Q: A binder has to offer a protein surface better partners than water does, covering its nonpolar groups without stranding its polar ones. The site here, on a transcriptional regulator, mixes both kinds across strands, loops and helix.

The target is: MKLVLAVIQDADAPGLIRALSENAFEVTKLASTGGFLREGNTTLMIGVGDERLAELKRIVAQACRSRTRLVTPGMPVGEQAETLINEPVEVPVGGAVMFVLGVDEFVRV

The starting minibinder is: SPRRLSMTYTVHERNARGEPVVIDIHLRRKGDDLLAEVILTRGDKRLTVYASAHDADETIERFAEFVEAALPALIAVLDAMYQ

This is the structural model for those sequences.
Amino acid sequence: MKLVLAVIQDADAPGLIRALSENAFEVTKLASTGGFLREGNTTLMIGVGDERLAELKRIVAQACRSRTRLVTPGMPVGEQAETLINEPVEVPVGGAVMFVLGVDEFVRV
Amino acid sequence: SPRRLSMTYTVHERNARGEPVVIDIHLRRKGDDLLAEVILTRGDKRLTVYASAHDADETIERFAEFVEAALPALIAVLDAMYQ
């Protein structure tokens, strides 16, 4: 039995949680450190049998694969110089870190 | 741009009880993998955990950000183990 702490970007959390649920993983979302804007990372806690750890790693890797998306900063509030900020910006998205912890004893009562 | 291969540093935090926790973080790249060893110490209590990311394009600095985001959860694990 392993306990996995997966740290992912907030933007990837809904898709990853859905994929884990569809594959019958039990997931707890830990409180994030972000404020109203929710910038930052989400930490998930996942209990997993040793035989399913490789499957868990594949699901996380696919859901959180590193990629670049073009973001046009083009819907500014009206106070900016509206034409100078319409150039697309490449923004890296994705990435995940997994801490895999051994569980000495799992007890269901 | 230079591709840093390793990074070693210490973070000083406090747990929910205000007790000091020293976190030694060792990051390195091995091929396309980024690897972390994180050693949390509170007094004479210690928790060592390992993490990885498989991403040829991830920088070690960004990897460190993900590792550091987990520190509150890891401190809670340390406290739960020794309560």

What evidence do we have about its variants?

A: The structures and binding outcomes are all predictions, with no measurements behind them.

Q: Does L74M, in the binder's helix, strengthen its hold on the target?

A: No, predicted binding gets weaker. Methionine is more flexible than leucine, but neither design has a reliable placement on the target, so contacts cannot explain the loss.

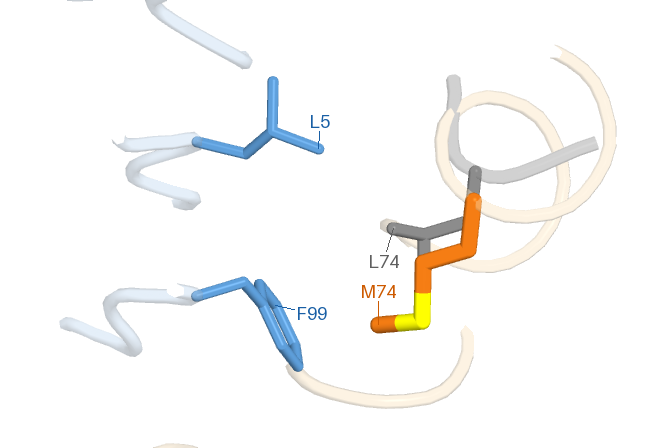
L74M near target Leu5 and Phe99, with the old side chain gray, the new one orange and target residues blue. Throughout, dashed lines are the polar contacts of just the one model drawn; the text follows the consensus of the predictions, so the two can differ.

Q: Does Y50W, in the binder's fourth strand, weaken or strengthen the association?

A: Neither, by prediction. The larger tryptophan ring grazes target Met98, Phe99 and Val100 to no clear benefit, so Tyr50 stays.

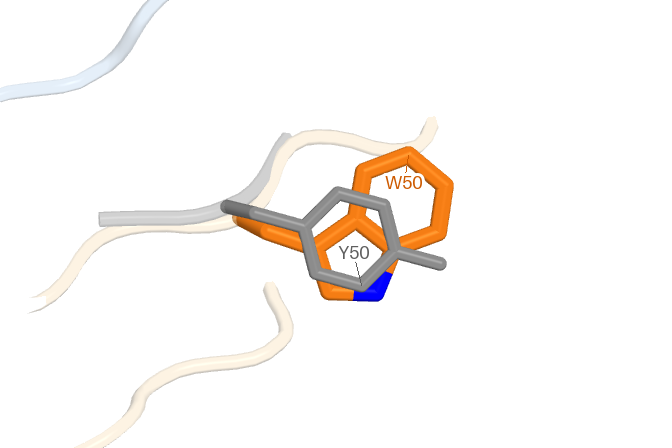
Y50W, with no target residue close enough to be drawn.

Q: Is A51M, next along that strand, an improvement over the best design so far?

A: No, it's a predicted step backward. A methyl group becomes a long side chain, but the binding arrangement remains uncertain, and so does the cause.

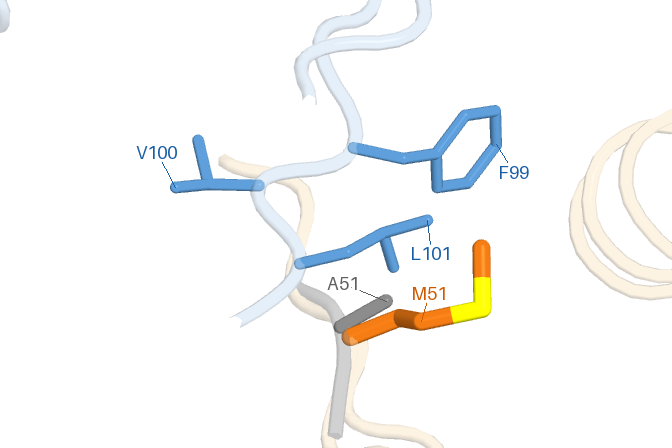
A51M near target Phe99, Val100 and Leu101, with the old binder laid onto the new pose.

Q: Gain, loss or no change from D55S, in a binder loop?

A: No predicted change. A small hydroxyl replaces a carboxylate, but neither design docks convincingly, so this says little about the position. The starting design stands.

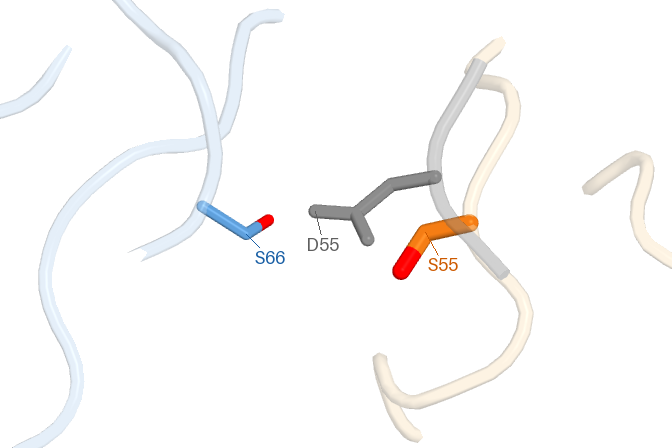
D55S beside target Ser66.

Q: How would you rate E58L, another loop mutation?

A: Beneficial, most likely, and by a large margin. The binder now takes a definite place in the model, with Leu58 brushing target Ser66 and Ala96. Such light contact suggests that removing a charge that is costly to bury may matter more than added packing. This becomes the best design so far.

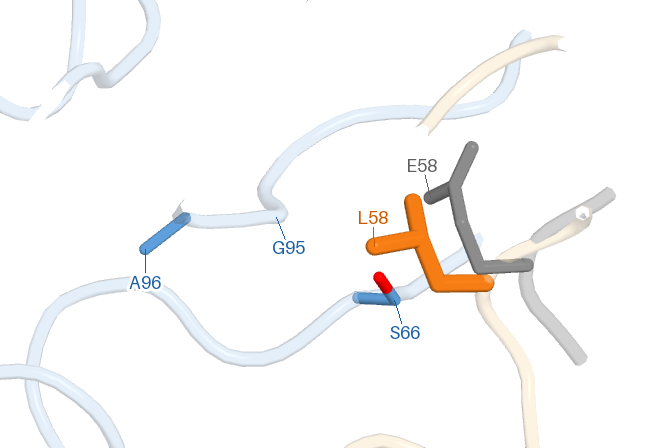
E58L with target Ser66, Gly95 and Ala96.

Q: With Leu58 in place, how does D55N change predicted affinity?

A: It falls. Binder Asp55 rests against target Ser66 and hydrogen-bonds to both its side chain and its backbone. With asparagine, the binder no longer docks reliably. The neutral amide may be a poor substitute for a carboxylate whose oxygens can both accept hydrogen bonds. Asp55 stays.

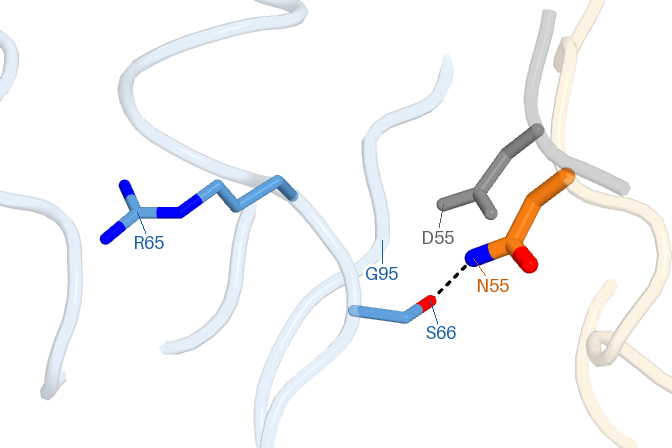
D55N with target Arg65, Ser66 and Gly95.

Q: Does F63Y, in the helix, strengthen the binder's hold?

A: Yes, it strengthens predicted binding. Either ring lies against target Val97, but new contacts appear elsewhere: binder Val38 meets target Phe99, binder Leu58 settles against target Gly95, and binder Phe66 reaches target Ala96. The added hydroxyl shows no hydrogen bond to the target, so it may act by adjusting how the binder sits. F63Y is carried forward with E58L.

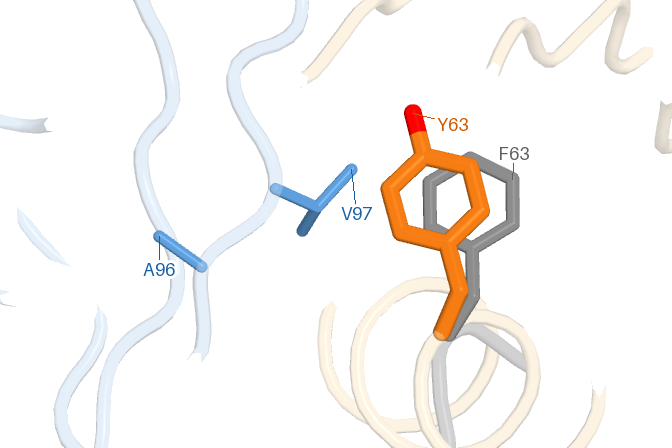
F63Y beside target Ala96 and Val97.

Q: Does A69K, further along the helix, weaken or strengthen the association?

A: It weakens the modelled association sharply. Binder Ala69 fits against target Arg38 and Asn41, whereas lysine keeps only the Asn41 contact. A long, positive side chain beside an arginine plausibly brings repulsion or crowding. Ala69 is retained.

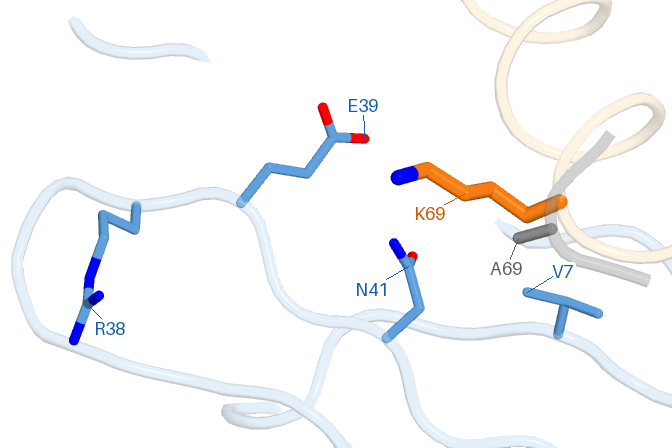
A69K among target Val7, Arg38, Glu39 and Asn41.

Q: Is A70G an improvement over the best design so far?

A: Yes, a large predicted improvement. Binder Ala70 presses on target Phe99, while glycine only skims target Val7 and Phe99. Binder Val67 gains contact with target Val97, and binder Val38 loses its contact with target Phe99. Glycine usually costs helix stability, but removing the methyl may let this helix sit better against the target's strands. A70G joins E58L+F63Y.

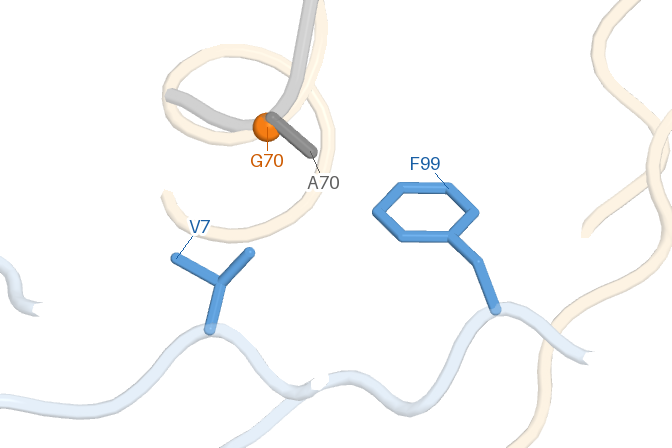
A70G facing target Val7 and Phe99.

Q: Gain, loss or no change from G70W at that same position?

A: A large predicted loss. Where glycine lies close to target Val7 and Phe99, tryptophan leaves the binder without a dependable placement. Together with the alanine result, this suggests there is very little room here. Gly70 stays.

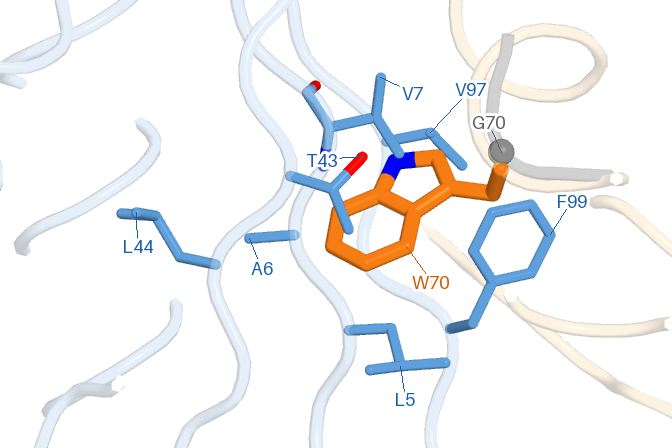
G70W laid onto the earlier design's pose, with target residues including Leu5, Val7, Thr43, Val97 and Phe99.

Q: Rate Y50L, back on the fourth strand, as a modification to binding.

A: Neutral, most likely. Tyrosine and leucine both make a backbone-to-backbone hydrogen bond with target Val100. Strand pairing uses main-chain atoms, which may explain the tolerance and is consistent with the tryptophan result. Tyr50 remains.

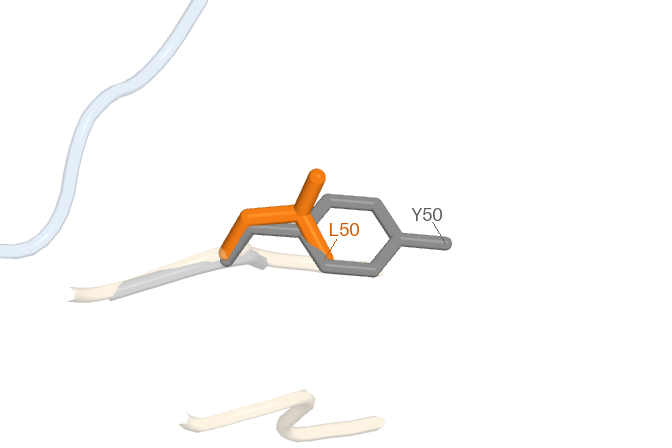
Y50L, with no target residue near enough to appear.

Q: Describe the change in predicted affinity from P72G, in the helix.

A: It holds steady. Binder Pro72 only brushes target Thr33, and glycine has no persistent target contact, so there seems to be little to lose. The mutation is not kept.

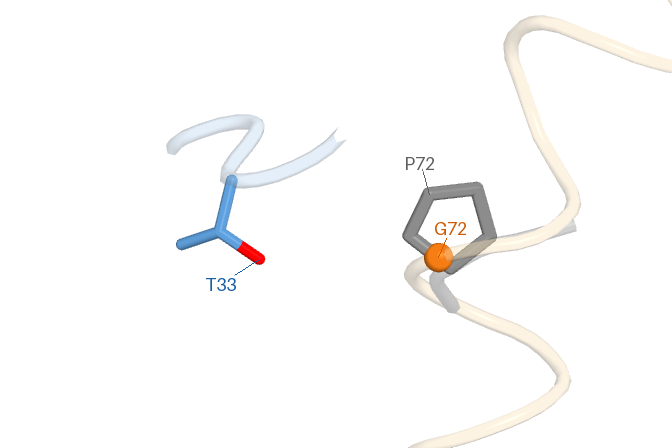
P72G near target Thr33.

Q: Does V77L, later in the helix, strengthen the binder's hold?

A: No, predicted binding stays roughly where it was. Binder Val77 lightly touches target Leu5 and Leu101, and the longer leucine makes fuller contact with Leu101. That packing brings no clear advantage, so Val77 stays.

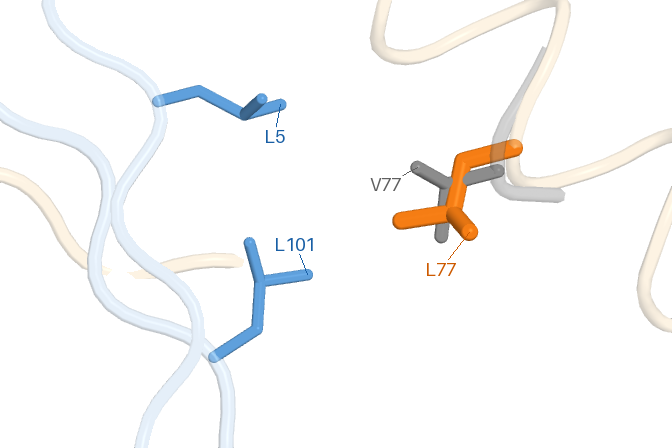
V77L with target Leu5 and Leu101.

Q: Does the P72V variant weaken or strengthen the association?

A: It does neither in the predictions. Valine gives up proline's faint contact with target Thr33, and binder Ala69 loses its contact with target Asn41. With proline, glycine and valine faring alike, position 72 looks peripheral. Pro72 remains.

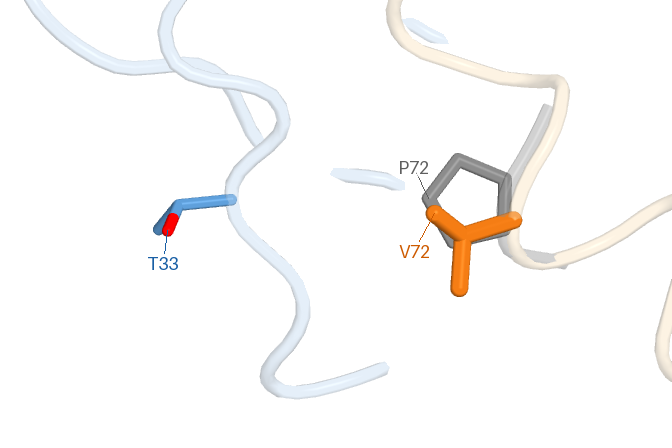
P72V near target Thr33.

Q: Is F66Q, in the helix, an improvement over the best design so far?

A: No, it's a big step backward in predicted binding. Binder Phe66 nestles among target Val7, Ile8 and Gln9 on one stretch of chain and Gly95, Ala96 and Val97 on another. With glutamine, no trustworthy complex emerges. A flexible, polar amide probably cannot replace the broad nonpolar ring that bridges these segments. Phe66 stays.

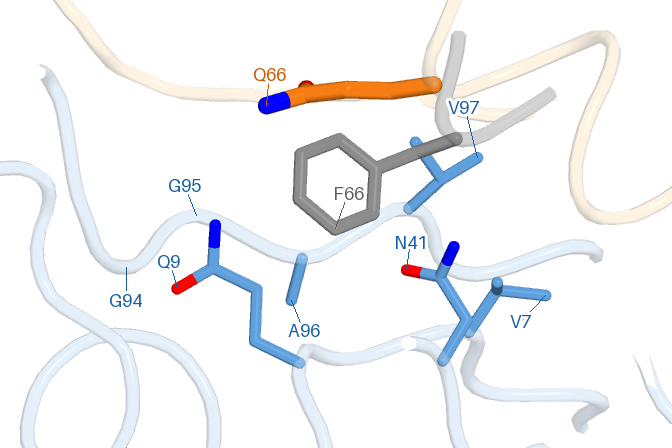
F66Q among target Val7, Gln9, Asn41 and Gly94 through Val97.

Q: Gain, loss or no change from D55N, now that Tyr63 and Gly70 are present?

A: A large computed loss. Asparagine keeps a hydrogen bond to target Ser66 but loses aspartate's bond to that residue's backbone and its packing there. Binder Arg62 also loses its hydrogen bond to the backbone of target Gly94. The carboxylate seems to anchor this region once the binder is seated, which could be why D55S makes no difference in the poorly docked starting design. Asp55 is kept.

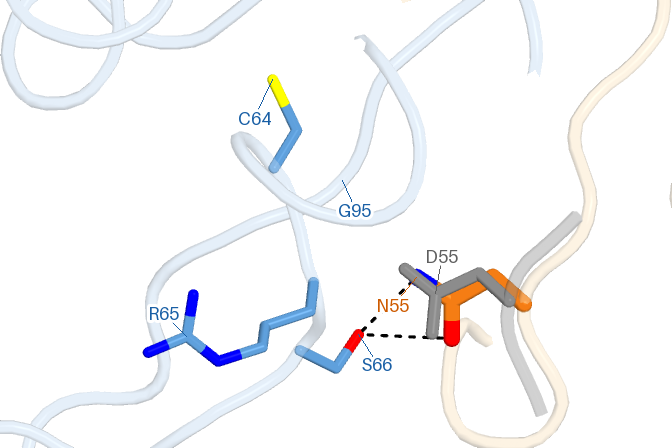
D55N with target Cys64, Arg65, Ser66 and Gly95.

Q: How would you rate L74S, in the helix?

A: Harmful, most likely, and severely so. Binder Leu74 lies against target Phe99, and with serine the binder's placement becomes uncertain. A short, polar side chain presumably leaves that ring poorly covered. Methionine also fares worse in the starting design, so leucine's shape may count along with its hydrophobicity.

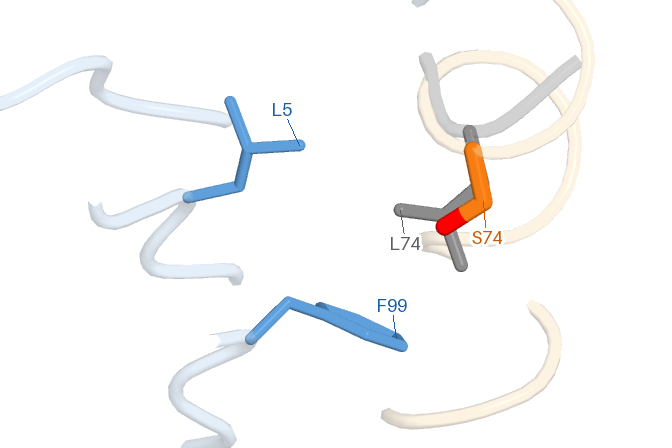
L74S near target Leu5 and Phe99.

Q: Which design comes out best overall?

A: The E58L+F63Y+A70G variant, which has a confidently modelled interface and far better predicted binding than the start.

Its sequence is: SPRRLSMTYTVHERNARGEPVVIDIHLRRKGDDLLAEVILTRGDKRLTVYASAHDADLTIERYAEFVEAGLPALIAVLDAMYQ

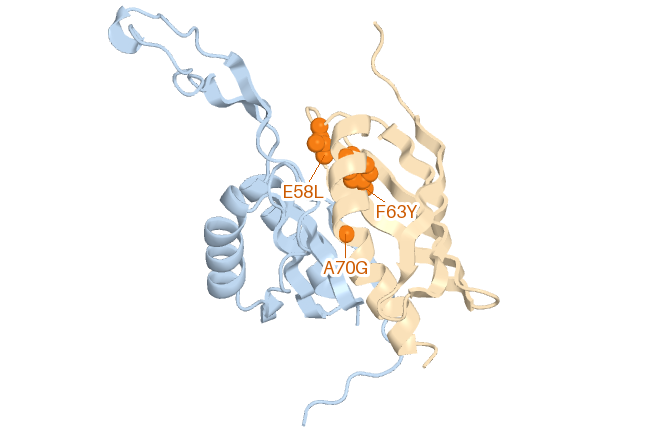
The whole final complex, with the target pale blue, the binder pale orange and the mutated positions 58, 63 and 70 as orange spheres.

Q: So what does this target want from a binder?

A: The predictions favor a strand that pairs with the target's backbone and a helix that covers the neighboring hydrophobic surface. Binder Tyr50 and Ser52 form main-chain hydrogen bonds with target Val100 and Met98, respectively, while nonpolar binder Val49 and Ala51 meet target Phe99.

On the binder's helix, they favor an aromatic ring at 66 between the target segments around Val7 and Ala96, tyrosine at 63 against target Val97, and leucine at 74 against target Phe99. Binder Val67 touches both of those last target residues. Small residues complete the fit, with alanine at 69 and glycine at 70.

Near the target's loops, they favor aspartate at binder position 55 for hydrogen bonding to target Ser66, and uncharged leucine at 58 beside target Gly95, with binder Arg62 reaching the backbone of target Gly94.

Binder positions 50, 72 and 77 tolerate the substitutions tried. The predictions argue against asparagine at 55, glutamate at 58, lysine at 69, bulk at 70 and polar replacements at 66 or 74. Methionine at 51 or 74 is also disfavored, though that evidence comes only from the uncertainly placed starting design.